Successive mutations in a 73-residue minibinder modelled against an actinomycete phage tail protein

The target was a phage tail protein from Actinomycetes, possibly represented by a single domain.

Target sequence: MPILQPTTTTVASFAIVIDGHEIASFSDLGGIVSEIEPVAYLEGGGGGPIQLPGKVKPPQVVLRKGRTGGAELWAWHESARMGQMAVARRSCTLAMYDDRGNRVASYELEHAWPSKIEVSAVRSGPSEVLYDSVTLVCENLQRITV

Starting binder, the first template: DDFERLKILVRLAAEGLKQGKLSESSKKLIFSVMKEMVKSLSKEEKKEIRKLVREAMKNPKPRDFFKKLMKEL

Predicted complex (target, then binder):
Amino acid sequence: MPILQPTTTTVASFAIVIDGHEIASFSDLGGIVSEIEPVAYLEGGGGGPIQLPGKVKPPQVVLRKGRTGGAELWAWHESARMGQMAVARRSCTLAMYDDRGNRVASYELEHAWPSKIEVSAVRSGPSEVLYDSVTLVCENLQRITV
Amino acid sequence: DDFERLKILVRLAAEGLKQGKLSESSKKLIFSVMKEMVKSLSKEEKKEIRKLVREAMKNPKPRDFFKKLMKEL
């Protein structure tokens, strides 16, 4: 009996894509949160509050186990840290790939920026940054059917 | 520390430019961040950054980008 079988399990990969360029890839997705805050509304003449849809809370995407030799993610976070929000708020795609490299899903994020990074290492030669996690916040998040 | 952060950014940007992997919007973002970081550097720190920038400019692809940064140093 053969004890070796081809593995059919693959780690789904996740990429941040800006302007058609993959700027970083990750092996784990920690979560996507999108919610609408209820708004209480009181009608004249009494009665209790009525719950209506209110302001959309900023969505968040958490990505883990990332690596890139590129400058974009590092600079992107720095631009937000320095308050340069005109350049920091960017449209990006969160692309999801199967083990054959096919895109199986994507999310479009409007005016996104990395609000948090956790860096495990920065190496000067080869120049690369290892990210334990990245949190993106955005003003709108939309799933695109593949 | 802007000095250490800028050293990393110069090296990463130089590599990305050599490989043709930076979009125009990414170049603008990176330059804006570098320009701001340069403002906080001492004379000696600027001298060290100029050395890294000159090294990056030896390759023709990063050269034009870093010529602009040199004007800020």

All structures and all gains, losses and neutral results below are computed estimates, not measurements.

1. The first candidate carried Arg5Ile + Leu12Ile + Leu29Ser. In the template, Arg5 (helix 1) lay against target Trp74 and formed a salt bridge with target Glu78, close to the like-charged Arg81. Leu12 (helix 1) touched target Gly69, Gly70, Ala71, Trp74 and Ser127, and Leu29 (helix 2) touched target Ala75, Trp76 and Arg90. Scoring of the triple mutant against the target placed it far below the template in predicted binding, so the template was retained. The model gave no dependable placement for this binder, so its new contacts cannot be read. Losing the charge of Arg5 and the nonpolar bulk of Leu29 may both have contributed, but the mutations were not separated.

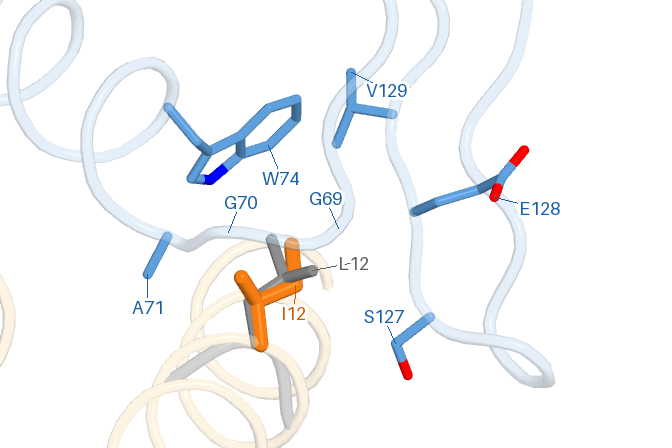
Close-up of Leu12Ile, with the variant laid onto the earlier design's pose: the old side chain is gray, the new one orange, and target residues including Ala71, Trp74 and Ser127 are blue. Dashes in these pictures mark polar contacts in a single prediction; the text goes by what most predictions agree on, which may be fewer bonds.

2. The next candidate combined Leu9His + Ala13Glu + Glu36Asp. Leu9 (helix 1) rested against target Trp74 and Ala75, Ala13 (helix 1) made only marginal contact with target Ala71, and Glu36 (helix 2) touched target Met82. With these mutations introduced, the predicted verdict for binding was impairment, and the template stayed in place. His9 kept Ala75 but lost Trp74. Glu13 gained fuller contact with Ala71, and Asp36 kept Met82 while adding a hydrogen bond to target Gln84. Exchanging nonpolar Leu9 for a more polar side chain is a possible cause, though the combination leaves this open.

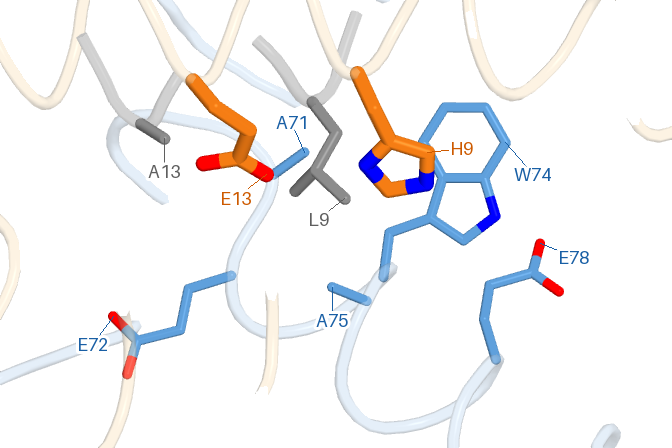
Close-up of Leu9His and Ala13Glu, with target residues Ala71, Glu72, Trp74, Ala75 and Glu78.

3. Three helix 2 mutations came together in Ile30Leu + Ser32Tyr + Met37Pro. Ile30 touched target Ala71, and Met37 touched target Glu78. Ser32 formed hydrogen bonds to target Gln84 through both its backbone and its side chain. Scoring the combination suggested much poorer predicted binding to the target, and the template was kept. Again the binder could not be placed reliably, so no new contacts can be assigned. Proline lacks the backbone hydrogen that helices normally use, so Pro37 may have disturbed helix 2, but the individual effects are unresolved.

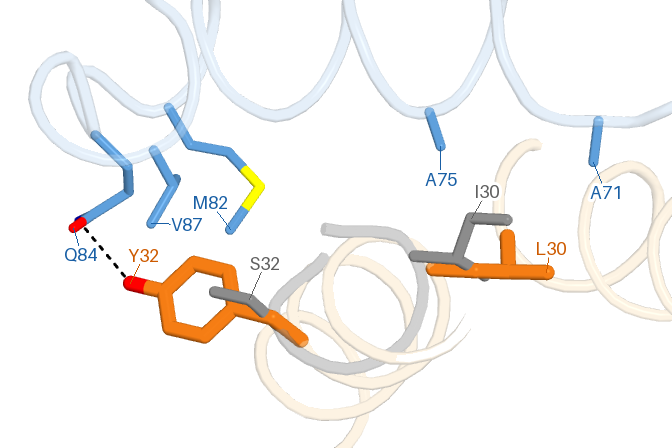
Close-up of Ser32Tyr and Ile30Leu, with target residues Ala71, Ala75, Met82, Gln84 and Val87.

4. Glu36Ala was a single mutation in helix 2, where Glu36 lay against target Met82. Modelled in complex with the target, the variant was seemingly about the same as a binder, and the template was unchanged. Ala36 still touched Met82, while binder Ser26 lost its contact with target Glu72. Since Met82 is nonpolar, the negative charge of Glu36 was probably not essential there.

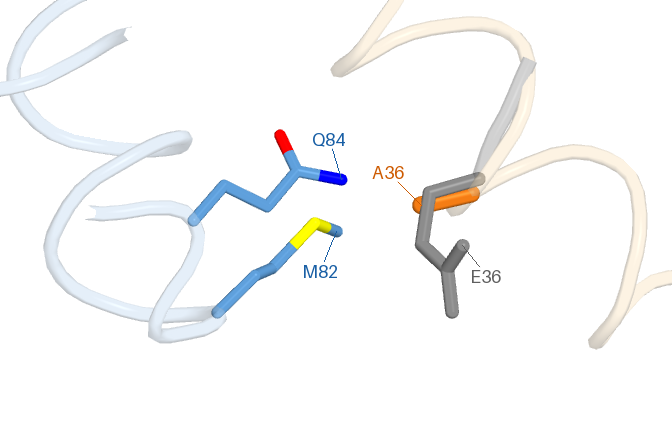
Close-up of Glu36Ala, with target residues Met82 and Gln84.

5. This candidate carried Ile8Leu + Leu29Tyr + Ile30Val. Ile8 (helix 1) touched target Trp74 and Val122. In helix 2, Leu29 touched target Ala75, Trp76 and Arg90, and Ile30 touched Ala71. With all three introduced, binding to the target was predicted to improve, and the triple mutant became the template. Leu8 kept Trp74 but not Val122, and Val30 touched both Ala71 and Glu72. Tyr29 reached target Glu72, Ala75, Trp76, Val87 and Arg90, with side-chain hydrogen bonds to Ser79 and the backbone of Val87. The larger, aromatic Tyr29 offers a plausible reason, but this result alone cannot apportion the gain.

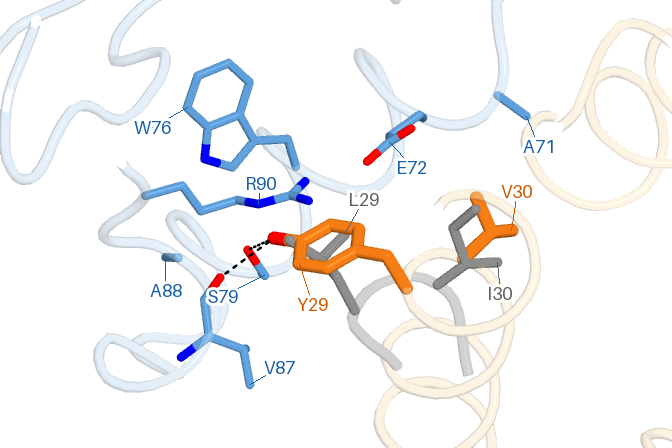
Close-up of Leu29Tyr and Ile30Val, with target residues Ala71, Glu72, Trp76, Ser79, Val87, Ala88 and Arg90.

6. Tyr29Asp was made alone in the new template, replacing the helix 2 tyrosine and the contacts just described. Scoring of Tyr29Asp against the target placed it far below the template in predicted binding, so Tyr29 was retained. The model did not settle on a reliable position for the binder, leaving the contacts of Asp29 unknown. A short, charged side chain is probably a poor replacement for an aromatic ring beside Ala75, Trp76 and Val87.

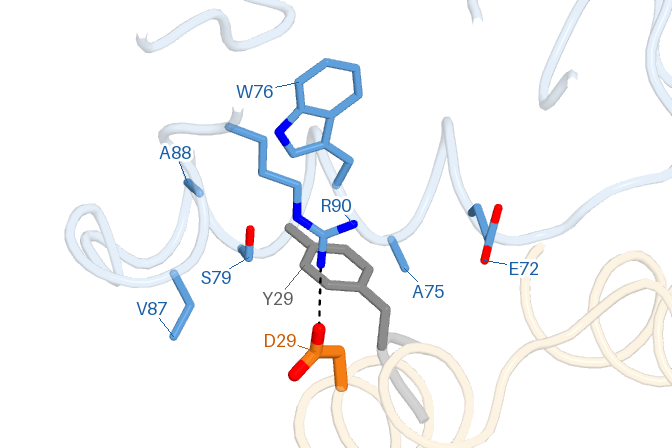
Close-up of Tyr29Asp, with target residues Glu72, Ala75, Trp76, Ser79, Val87, Ala88 and Arg90.

7. Leu22Ser altered the loop between helices 1 and 2, where Leu22 now touched target Ala71. With the mutation introduced, the predicted verdict for binding was essentially no change, and the template kept Leu22. Ser22 had no lasting contact with the target, and binder Glu15 lost its contact with target Ser127. The Leu22 contact was probably peripheral.

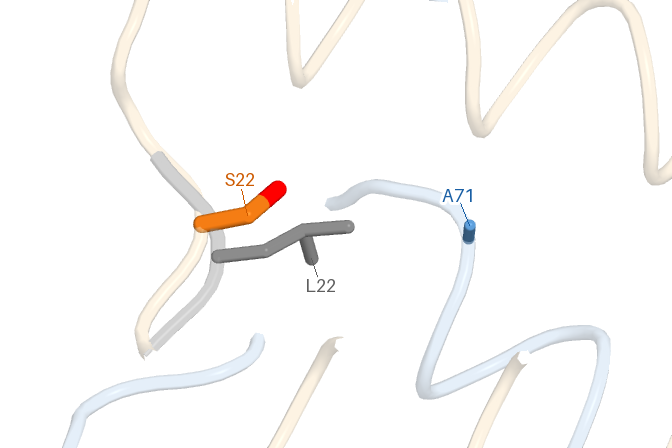
Close-up of Leu22Ser, with target residue Ala71.

8. Gly16Asp was a single mutation in helix 1, at a position without a stable target contact. Scoring Gly16Asp suggested better predicted binding to the target, and Asp16 was carried forward in the new template. Its side chain formed a hydrogen bond to the backbone of target Ala71. Elsewhere, binder Glu36 regained Met82, while Glu15 lost Ser127 and Tyr29 lost Glu72. The new polar contact is the likeliest source of the gain, as Gly16 had no side chain to provide it.

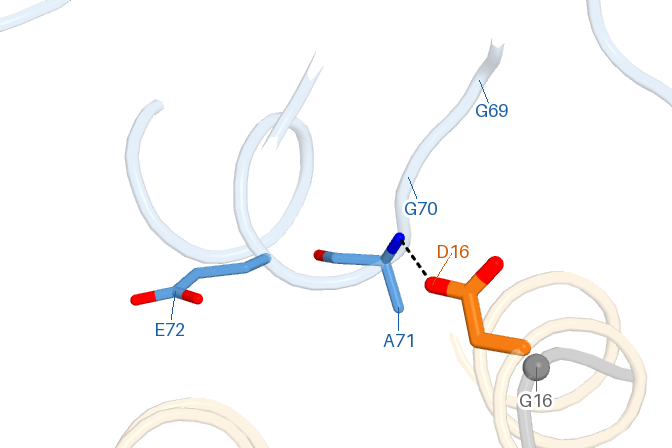
Close-up of Gly16Asp, with target residues Gly69, Gly70, Ala71 and Glu72.

9. Tyr29Val returned to helix 2. In the current template, Tyr29 touched target Ala75, Trp76, Val87 and Arg90 and made hydrogen bonds to Ser79 and the backbone of Val87. Modelled in complex with the target, the variant was seemingly a far weaker binder, and Tyr29 stayed. Val29 kept Ala75, Val87 and Arg90 but lost Trp76 and both hydrogen bonds. Binder Leu12 also lost Trp74, although Val33 gained Glu78 and Ser79. Valine is nonpolar but smaller than tyrosine and not aromatic, which probably left this site underfilled.

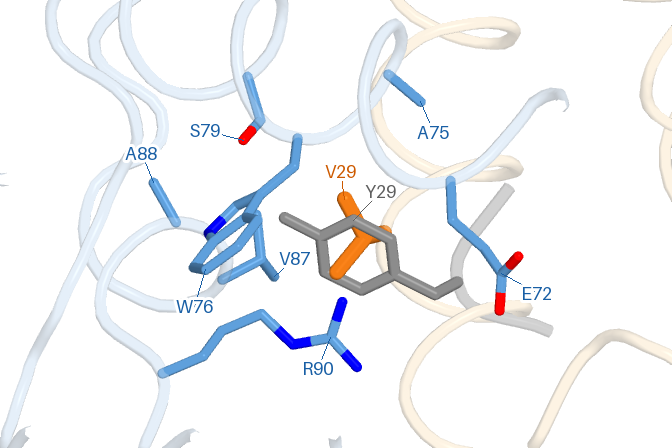
Close-up of Tyr29Val, with target residues Glu72, Ala75, Trp76, Ser79, Val87, Ala88 and Arg90.

10. The next candidate combined Ser26Ala + Ser40Thr + Pro62Ala. Ser26 (helix 2) formed a hydrogen bond to target Glu72, whereas Ser40 (helix 2) and Pro62 (helix 4) had no stable target contacts. With the three mutations introduced, binding was predicted to stay about the same, and the template was not replaced. Ala26 still touched Glu72 without the hydrogen bond, and Thr40 and Ala62 remained away from the target. The Ser26 hydrogen bond therefore seems to have added little.

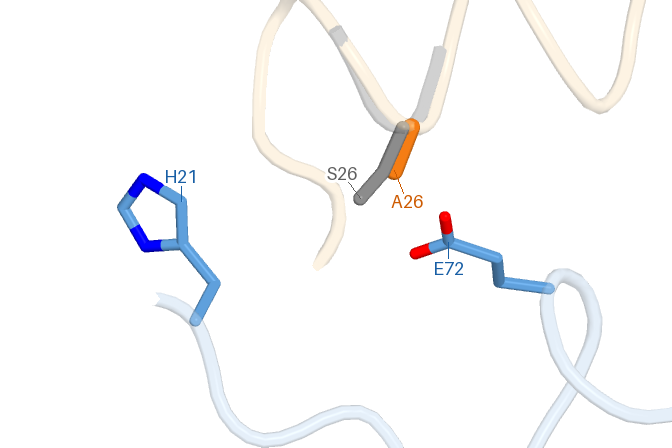
Close-up of Ser26Ala, with target residues His21 and Glu72.

11. Tyr29Ser placed a small polar residue at the same helix 2 position, in place of the tyrosine's contacts with Ala75, Trp76, Val87, Arg90 and Ser79. Scoring of Tyr29Ser against the target placed it below the template in predicted binding, and Tyr29 was kept. Ser29 had only marginal contact with target Glu72 and Arg90. The loss of aromatic bulk probably explains the decline, but the contacts do not show why valine fared worse still.

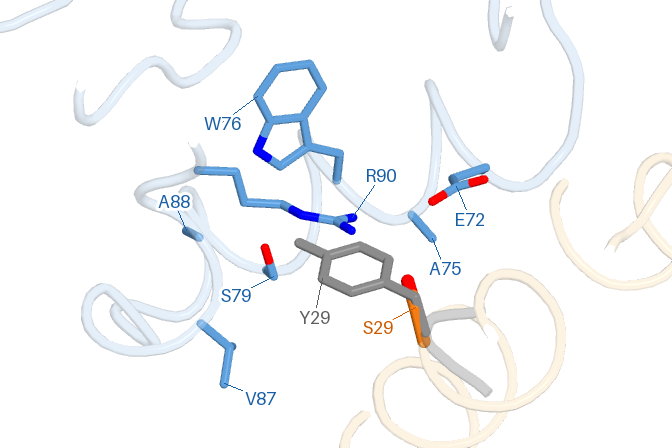
Close-up of Tyr29Ser, with target residues Glu72, Ala75, Trp76, Ser79, Val87, Ala88 and Arg90.

12. Leu9Met + Leu12Phe + Ser26Asp changed two helix 1 residues and one in helix 2. Leu9 touched target Ala71, Trp74 and Ala75, Leu12 touched Ala71, Trp74 and Val129, and Ser26 was hydrogen-bonded to Glu72. With these mutations introduced, the predicted verdict for binding was severe impairment, and the template was retained. The binder shifted on the target: Phe12 moved to Trp76, Val87 and Arg90, Tyr29 lost Val87 and Arg90, and Met9 and Asp26 had no stable contacts. The bulkier Phe12 may have competed for the Tyr29 site, but no single mutation can be blamed.

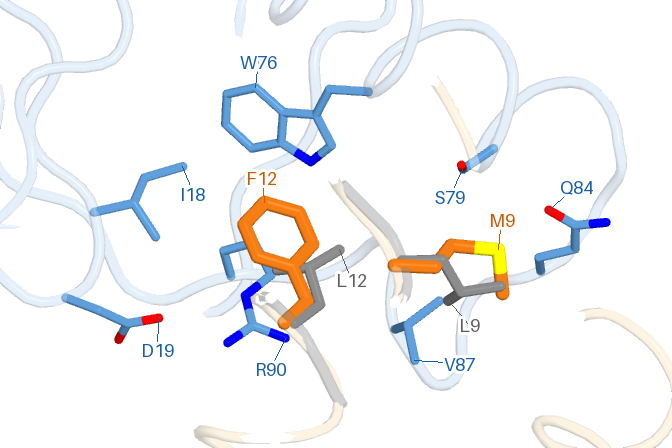
Close-up of Leu12Phe and Leu9Met, with the old binder laid onto the new pose and target residues including Asp19, Trp76, Val87 and Arg90.

13. Leu8His + Tyr29Phe + Asn59Asp was tested next. Leu8 (helix 1) touched target Trp74, Tyr29 had its usual contacts and two hydrogen bonds, and Asn59 (loop) had no stable target contact. Scoring the combination suggested largely unchanged predicted binding to the target, and the template remained. His8 still touched Trp74, and Asp59 stayed clear of the target. Phe29 touched Glu72, Ala75, Trp76, Val87 and Arg90 without the hydrogen bonds. The aromatic ring thus appears to matter more than the tyrosine hydroxyl, although offsetting effects cannot be excluded.

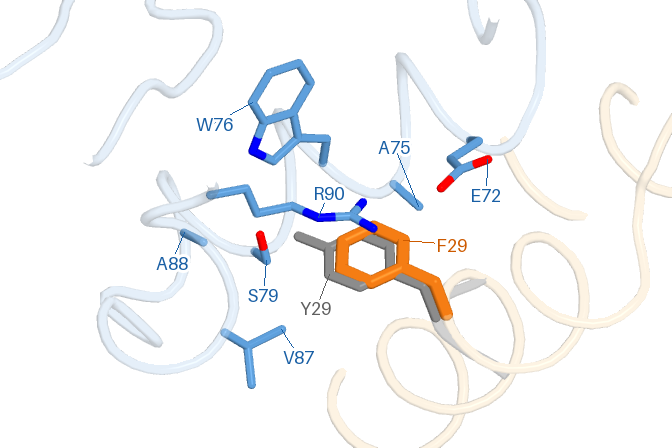
Close-up of Tyr29Phe, with target residues Glu72, Ala75, Trp76, Ser79, Val87, Ala88 and Arg90.

14. Leu12Ile was now tested alone in helix 1, where Leu12 touched target Ala71, Trp74 and Val129. Modelled in complex with the target, the variant was seemingly little different as a binder, and Leu12 was kept. Ile12 touched Gly70, Ala71 and Trp74 but not Val129, while Tyr29 regained Glu72. Leucine and isoleucine are similar in size and both nonpolar, which probably explains the tolerance.

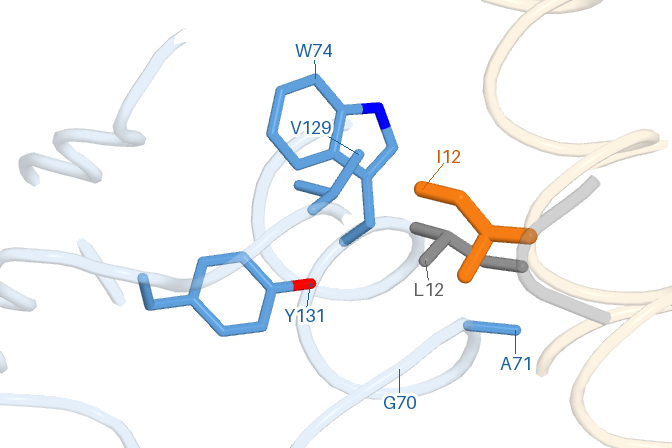
Close-up of Leu12Ile, with target residues Gly70, Ala71, Trp74, Val129 and Tyr131.

15. Tyr29Leu restored the starting residue at position 29 within the current template, in place of Tyr29 and its contacts with Ala75, Trp76, Val87, Arg90 and Ser79. With the mutation introduced, binding to the target was predicted to weaken, and Tyr29 was retained. Leu29 kept Ala75 and Trp76 but lost Val87, Arg90 and both hydrogen bonds. Leucine is nonpolar but lacks the aromatic ring, the likeliest reason for the decline.

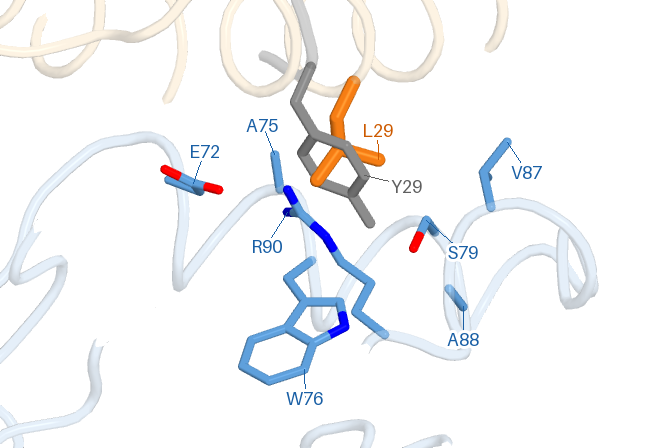
Close-up of Tyr29Leu, with target residues Glu72, Ala75, Trp76, Ser79, Val87, Ala88 and Arg90.

16. Leu22Thr revisited the loop between helices 1 and 2, where Leu22 no longer had a stable target contact. Scoring of Leu22Thr against the target placed it about level with the template in predicted binding, and Leu22 was kept. Thr22 also made no stable contact, consistent with a position of little influence.

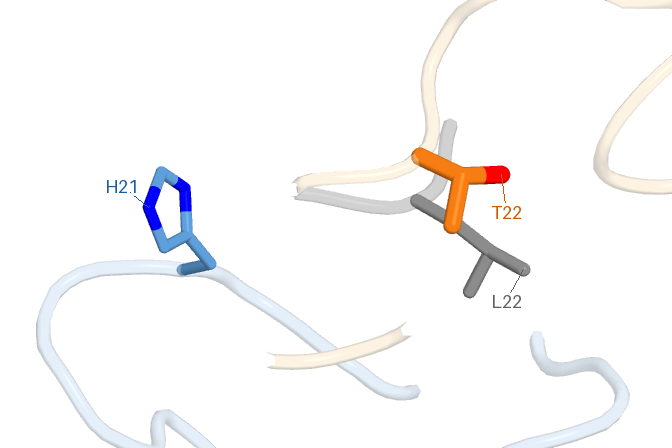
Close-up of Leu22Thr, with target residue His21.

The best design overall was therefore the candidate from paragraph 8, carrying Ile8Leu + Gly16Asp + Leu29Tyr + Ile30Val. Its predicted binding was far better than that of the starting binder.

Final binder: DDFERLKLLVRLAAEDLKQGKLSESSKKYVFSVMKEMVKSLSKEEKKEIRKLVREAMKNPKPRDFFKKLMKEL

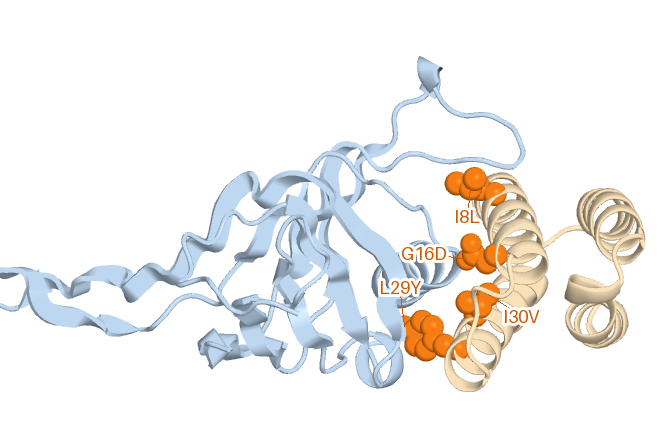
The whole final complex, with the target pale blue, the binder pale orange and the side chains that differ from the start shown as orange spheres.

What this target wants from a binder, according to the predictions, is above all an aromatic side chain at position 29, facing target Ala75, Trp76, Val87 and Arg90. Tyrosine is favored. Phenylalanine appeared tolerated, though only alongside other mutations, while aspartate, serine, valine and leucine were all predicted to be worse.

Helix 1 should present nonpolar side chains to target Ala71, Trp74 and Ala75. Leucine or isoleucine suits position 12. Leucine is the cautious choice at position 9, since both combinations that replaced it declined, though neither isolates the cause. Position 8 seems more permissive. Aspartate at position 16 is favored for its hydrogen bond to the backbone of Ala71.

Asp2 and Arg5 form salt bridges with target Arg81 and Glu78, respectively, and are reasonable to keep, although neither was tested alone. Positions 22, 26 and 36 appear to tolerate small side chains. The predictions advise against a small or charged residue at position 29, and suggest caution with proline at position 37 and phenylalanine at position 12, whose separate effects remain unknown.